The target is the KfrB domain-containing protein from Neisseria gonorrhoeae.

Target sequence: MEAEKQRVLVLNKQHLFETEKDGKWITQAVKPAPANMKPGIYLLHTAKSPQDSVRYEGQIVFQNDSYVYQKTRQSIVTYPCPLSAPVPSVGEVV

Starting nanobody, numbered sequentially rather than by an antibody scheme: QVQLVESGGGLVQAGGSLRLSCAVSGRISSNLIVGWFRQAPGKEREFVAGILWDADYSYVADSAKGRFTISRDNAKNSVYLQMDSLKPEDTALYYCAAVDFRDSLDTTKASVYDYWGQGTQVTVSS

The predicted pose of the binder on its target:
């Protein structure tokens, strides 16, 4: 079984979380997009784990109960939600 | 290449309904946006509604909210604009348009769309 692809679309001021099935994208959730998120495509399944001792700066583009996804200049990094600190909000630049 | 052909325009009394169709052919990508625009004489093209070809998401301009619905039938390669409660100010040449969605596109702007149909006239009498 191949891994399911996941993405966020930002269009029409909306934040769409989508999963891919059988060659088609299925919208799983729609929320208002933060005003500071530009329209575009964020391929969450391409996210990489952060390297030790590297500070990453960029916009939070998605989060779920377990993970946060952050867009840096060239890539998306994903890391577990902080246990002892507030989870950053989608749209926040950290 | 994407080709678009509109149909379903015509004359209707205020308060009436019309359904426009847009036949889509050619190479259809998974990120295709199909939109409806309209142009009244002396005015610029105005966004009416848009739909993702391969996703369950559509959106409608404020001026048409509650009155117009956009839908698709991928088996027939068609997009539809259902227009209810029509008003004389809805009179315009209606265009179907398409673009592959990508970063930084505002899909409510006619200038970002690469493919256009020839238009179908909708005239709403008072």
């Amino acid at each position: 079984m191949e891994a399911e692809k996941q993405r966020v679309l930002v269009l029409n001021k909306q934040h769409l979380f989508e999963t891919e099935k059988d060659g088609k994208w299925i919208t799983q959730a729609v929320k208002p997009a933060p005003a500071n998120m530009k329209p575009g495509i964020y391929l969450l399944h391409t996210a990489k784990s952060p390297q030790d001792s590297v500070r990453y700066e960029g916009q939070i583009v998605f989060q779920n109960d377990s993970y946060v996804y952050q867009k840096t200049r060239q890539s998306i990094v994903t890391y577990p939600c902080p246990l002892s600190a507030p989870v950053p909000s989608v749209g926040e630049v950290v | 290449q994407v080709q678009l052909v509109e149909s379903g325009g015509g004359l209707v009394q205020a308060g009436g309904s019309l359904r426009l169709s847009c036949a889509v052919s050619g190479r259809i990508s998974s990120n295709l946006i199909v939109g409806w625009f309209r142009q009244a004489p002396g005015k610029e093209r105005e966004f009416v509604a848009g739909i993702l070809w391969d996703a369950d998401y559509s959106y409608v301009a404020d001026s048409a909210k509650g009155r117009f619905t956009i839908s698709r039938d991928n088996a027939k390669n068609s997009v539809y604009l259902q227009m209810d409660s029509l008003k004389p100010e809805d009179t315009a040449l209606y265009y179907c348009a398409a673009v592959d969605f990508r970063d930084s596109l505002d899909t409510t702007k006619a200038s970002v769309y690469d493919y256009w149909g020839q238009g179908t006239q909708v005239t709403v009498s008072s």

Every structure here is computed, and every statement about binding is inferred from those structures, not measured.

Q: The starting nanobody is the reference. What happens with S to F at position 30 in CDR1 and L to A at position 52 in CDR2? S30 has no lasting target contact, while L52 rests against target L9 and L11.

A: Predicted binding is weaker, and the mutant cannot be placed reliably. Alanine may be too short to cover the target's leucines, though the bulky F30 could also be responsible.

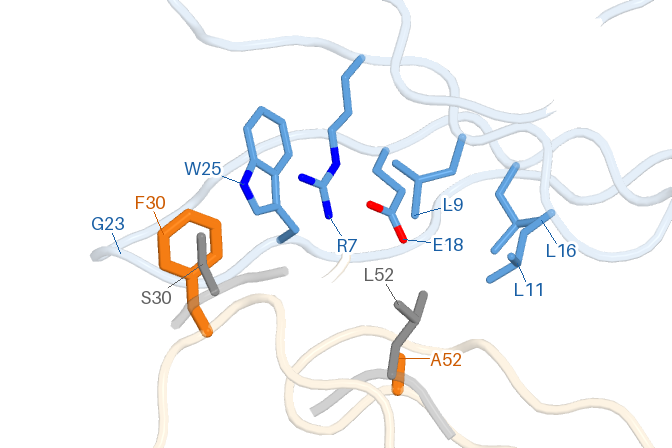
L to A at position 52 and S to F at position 30 near target L9 and L11, with old side chains gray, new ones orange and target residues blue. Throughout, dashed lines are the polar contacts of just the one model drawn; the text goes by what most predictions agree on, which may be fewer bonds.

Q: N31 hydrogen-bonds to target R7, and S104 in CDR3 forms a backbone hydrogen bond with target P39. How do N to Q at position 31 and S to F at position 104 fare?

A: This mutant scores below the reference, with no dependable binding position. The longer amide might miss R7, or the ring might crowd the backbone pairing.

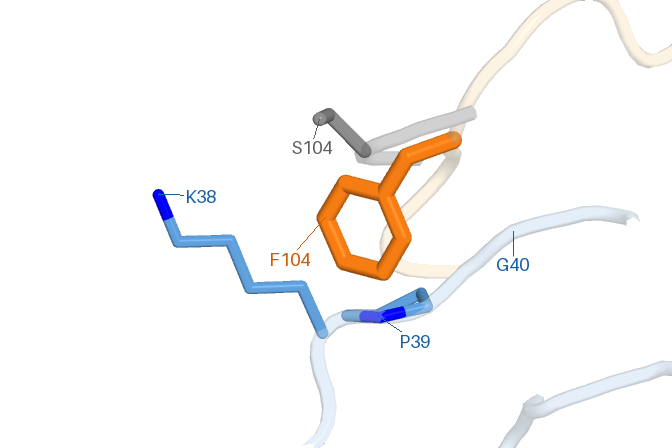
S to F at position 104 near target P39 and G40, overlaid on the reference pose.

Q: What about D to S at position 54, whose backbone hydrogen-bonds to that of target W25?

A: The substitution is predicted to be harmless, and the reference stays. S54 only grazes target R7 and W25, so the aspartate and its backbone bond seem dispensable here.

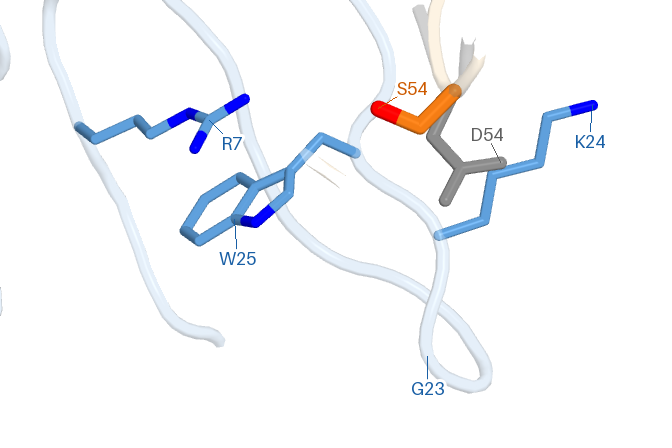
D to S at position 54 near target R7 and W25.

Q: L52 lies against target L9 and L11, and T108 brushes target N12. What follows from L to F at position 52 with T to K at position 108?

A: The modelled interaction gets weaker, and the pose becomes uncertain. Phenylalanine is still hydrophobic but may fit the leucines poorly, and the added charge is another possible cause.

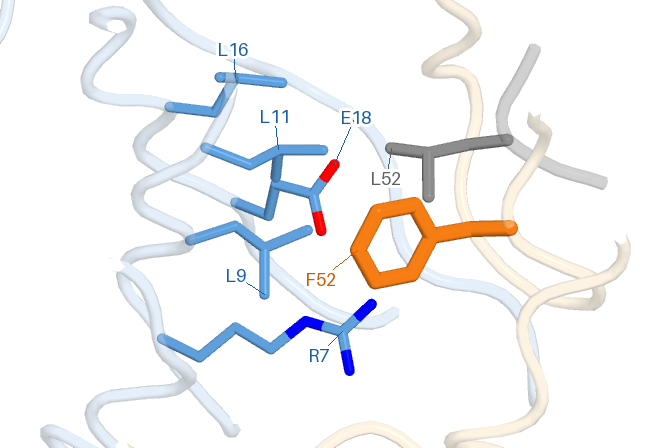
L to F at position 52 near target L9 and L11.

Q: F101 nestles against target L11, P39, G40 and I41, while L105 skims P39. How do F to Y at position 101 and L to G at position 105 compare?

A: The pair underperforms in silico and yields no trustworthy placement. A hydroxyl may be unwelcome in this largely nonpolar spot, or glycine may loosen CDR3.

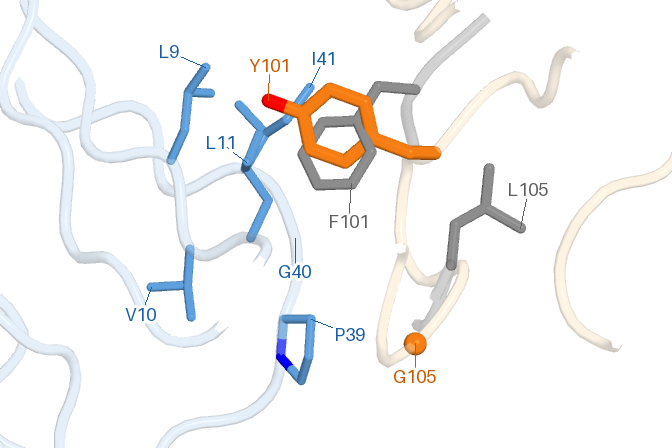
F to Y at position 101 and L to G at position 105 near target L11, P39 and I41.

Q: A55 lightly contacts target E18 and W25, and Y59 leans on target L11 and N12. What do A to E at position 55 and Y to M at position 59 do?

A: Together they are predicted to be harmful, leaving the complex poorly defined. Glutamate could repel E18, while methionine gives up a flat aromatic surface.

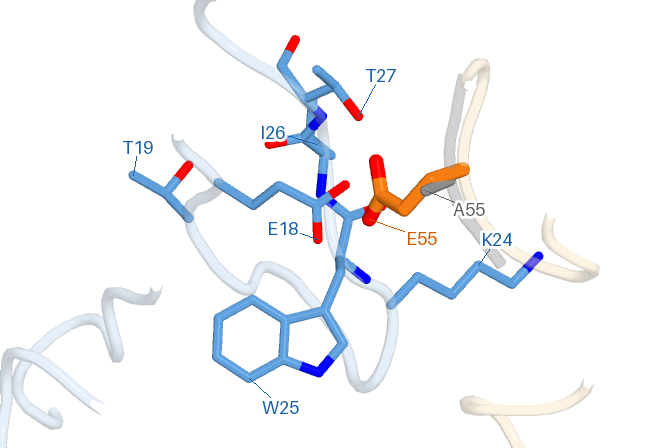
A to E at position 55 near target E18 and W25, overlaid on the reference pose.

Q: L52 meets target L9 and L11, and Y57 spreads across target L11, Q14, L16 and V30. What comes of L to I at position 52 and Y to F at position 57?

A: Predicted binding weakens, and no reliable pose emerges. Both substitutions are conservative, which suggests that leucine's exact shape, tyrosine's hydroxyl or both matter.

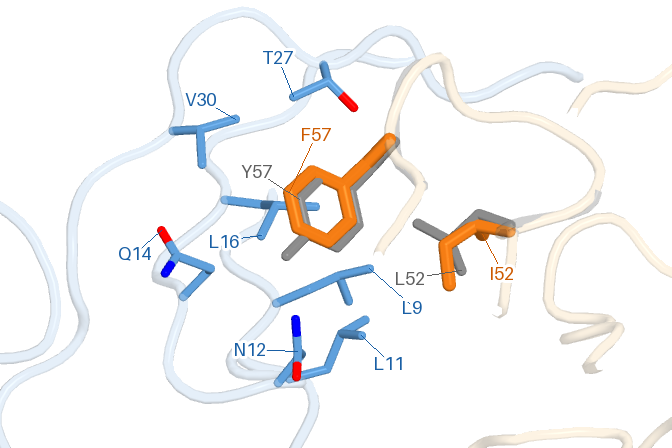
L to I at position 52 and Y to F at position 57 near target L9, L11 and Q14, overlaid on the reference pose.

Q: D103 touches target G40 and hydrogen-bonds to the backbone of target I41, while S104 pairs with the P39 backbone. What of D to K at position 103 and S to P at position 104?

A: The mutant scores below the reference, and its placement is doubtful. Lysine's side chain cannot accept a hydrogen bond and proline has no backbone NH, so either could break these links.

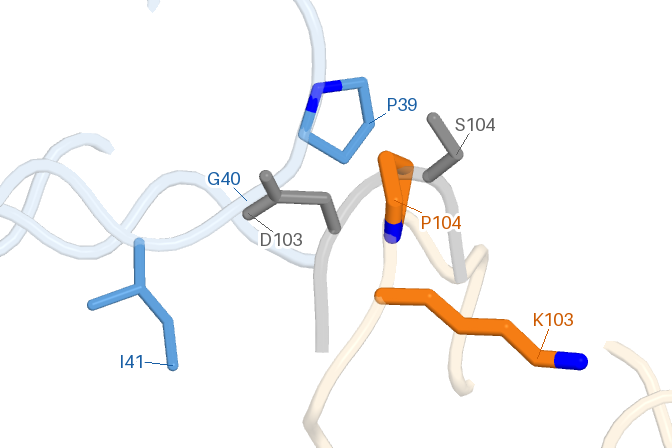
D to K at position 103 and S to P at position 104 near target P39, G40 and I41.

Q: What does F to P at position 101 do alone, replacing the ring that meets target L11, P39, G40 and I41?

A: The modelled interaction weakens, with no convincing arrangement of the two chains. Proline probably leaves this hydrophobic site underfilled and may also distort the loop.

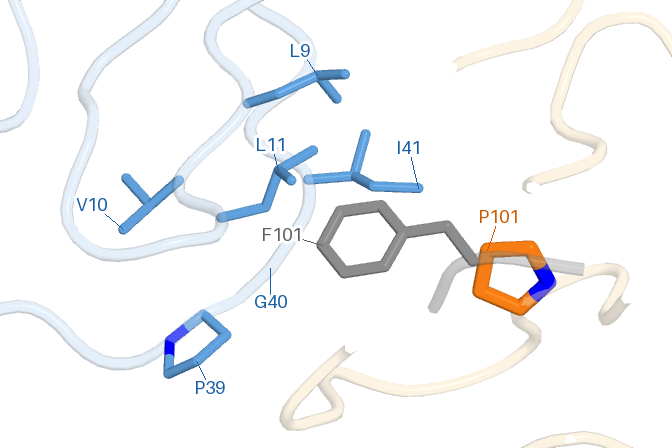
F to P at position 101 near target L11, P39 and I41, overlaid on the reference pose.

Q: How does A to S at position 55 fare, where the alanine just reaches target E18 and W25?

A: It outperforms the reference in silico and replaces it. S55 hydrogen-bonds to E18, plausibly because a small hydroxyl suits the carboxylate. Neighboring D56 gains backbone bonds to target W25 and T27 but comes close to the like-charged E18, and L52 loses its hold on target L9 and L11.

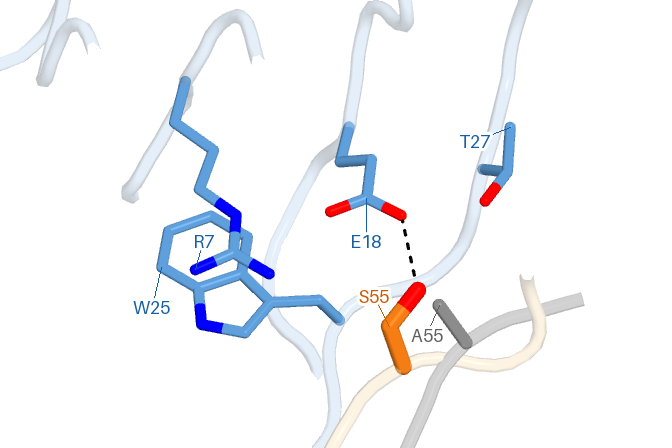
A to S at position 55 near target E18 and W25.

Q: R102 makes no consistent target contact. What is the effect of R to S at position 102?

A: Predicted binding is weaker. S102 grazes target P39 and G40, but D103 loses target G40 and I41, and N31 loses target R7. The arginine may support the binding loops indirectly.

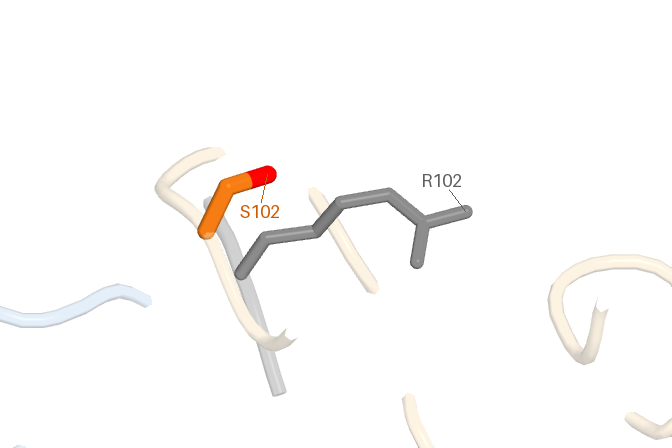
R to S at position 102, with no target residue close enough to draw.

Q: N31 hydrogen-bonds to target R7. What happens with N to D at position 31?

A: The mutant scores far below the reference and has no dependable pose. Aspartate might be expected to form a salt bridge with arginine, and the contacts do not explain the loss.

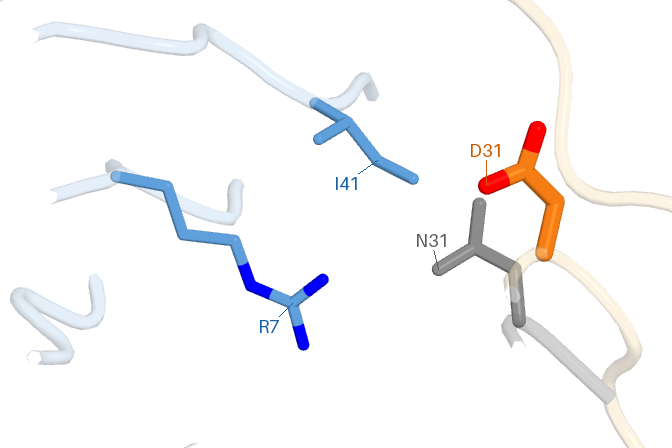
N to D at position 31 near target R7 and I41.

Q: I33 brushes target L11, and Y113 has no regular target contact. How do I to V at position 33 and Y to F at position 113 compare?

A: Predicted binding is about the same, so the reference stands. Neither new residue keeps a target contact, suggesting both are peripheral here. L52 regains target L11, while Y57 loses a hydrogen bond to target Q14.

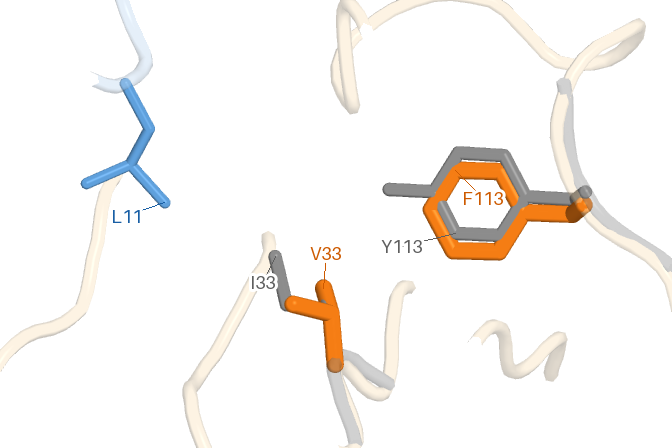
I to V at position 33 and Y to F at position 113, shown with target L11.

Q: D54 pairs with the backbone of target W25, and D103 engages target G40 and I41. What results from D to S at position 54 with D to M at position 103?

A: The combination underperforms in silico. S54 hydrogen-bonds to target R7, and M103 shifts to target K38 and Y42. L52 gains target L9 and Y57 gains target N12, but N31 loses R7 and D56 loses its backbone bonds. Since S54 alone was tolerated in the starting design, losing the I41 bond is the likelier, though unproven, cause.

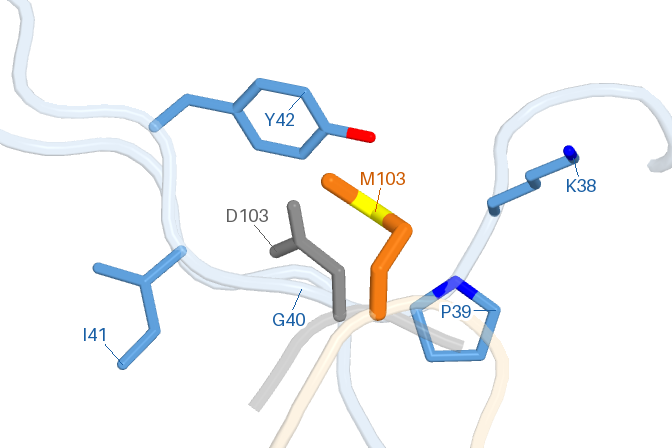
D to M at position 103 near target K38, I41 and Y42.

Q: S55 hydrogen-bonds to target E18, while D56 sits near that same acid and bonds to target W25 and T27. What about S to A at position 55 with D to G at position 56?

A: The modelled interaction gets stronger, and this mutant becomes the reference. A55 only skims E18, W25 and T27, and G56 has no lasting contact. I33, L52 and D54 settle against target L11, L9 and K24, respectively. D54 loses its W25 backbone bond, Y57 its bond to target Q14, and F101 its contact with target P39. Alanine did worse than serine earlier, so relieved charge repulsion or glycine's flexibility probably outweighs these losses.

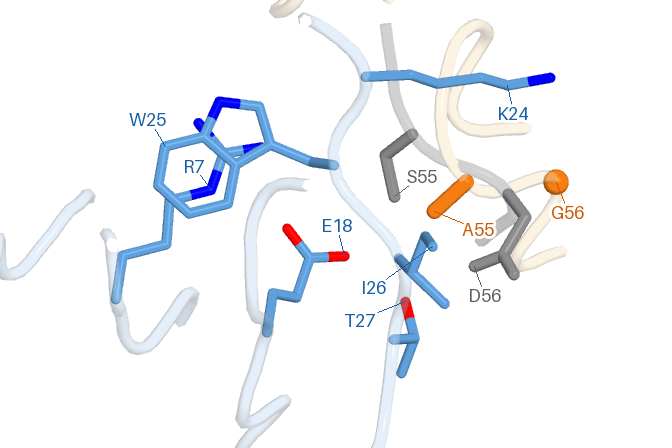
S to A at position 55 and D to G at position 56 near target E18, W25 and T27.

Q: A55 now grazes target E18, W25 and T27, and S104 pairs with the backbone of target P39. What do A to S at position 55 and S to G at position 104 bring?

A: They are predicted to be helpful, and both enter the reference. S55 hydrogen-bonds to E18, T27 and the W25 backbone and rests against target I26. G104 keeps the P39 bond, D54 leans on W25, and F101 recovers P39. Serine's new bonds are a plausible reason, but glycine's share is not isolated.

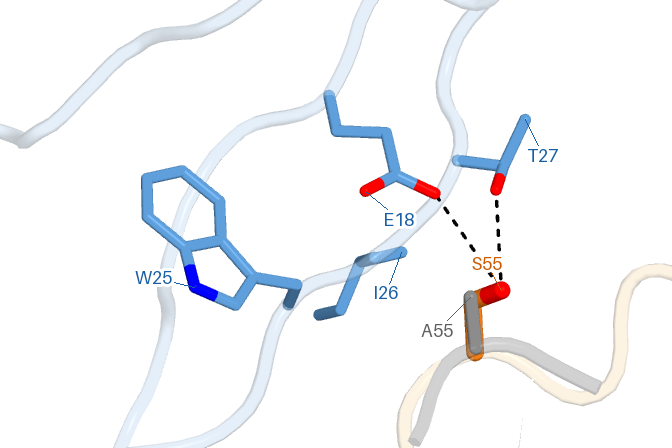
A to S at position 55 near target E18, W25, I26 and T27.

Q: S55 bonds to target E18, W25 and T27 and touches I26. How does S to W at position 55 fare?

A: Predicted binding is much weaker, and the reference is kept. W55 lies against I26 and T27, but the hydrogen bonds are gone. The bulky ring probably keeps the loop from approaching closely.

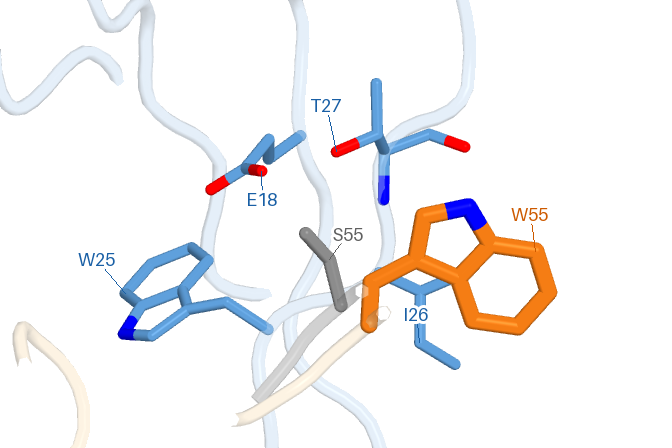
S to W at position 55 near target E18, I26 and T27.

The best design carries A to S at position 55, D to G at position 56 and S to G at position 104. Its predicted binding is far stronger than the starting nanobody's, with moderate confidence in the interface.

Final sequence: QVQLVESGGGLVQAGGSLRLSCAVSGRISSNLIVGWFRQAPGKEREFVAGILWDSGYSYVADSAKGRFTISRDNAKNSVYLQMDSLKPEDTALYYCAAVDFRDGLDTTKASVYDYWGQGTQVTVSS

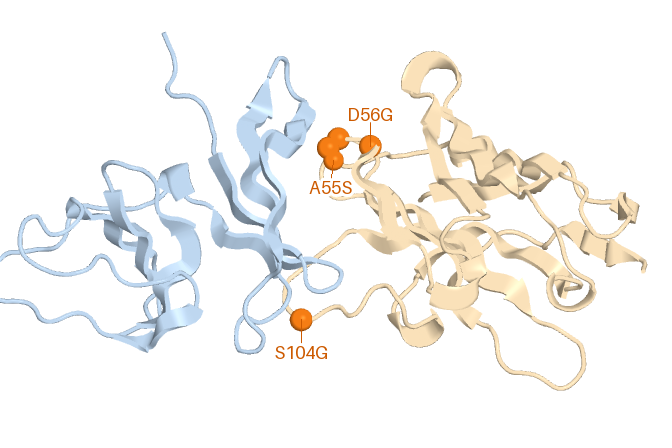
The final complex, with the target pale blue, the binder pale orange and side chains that differ from the start as orange spheres.

The predictions favor hydrophobic and aromatic coverage of target L11 and its surroundings by binder L52, Y57, Y59 and F101, with I33 and T107 alongside. At position 55 they favor a small hydroxyl that can reach target E18 and T27, with glycine rather than an acid at 56. They also favor keeping N31 for target R7, D103 for the target I41 backbone, a small residue at 104 that pairs with target P39, and R102 despite its lack of direct contact.

They disfavor tryptophan at 55, aspartate at 31 and proline at 101. Other substitutions at 52, 57, 59, 101 and 103 also look risky, though these were tested only in pairs.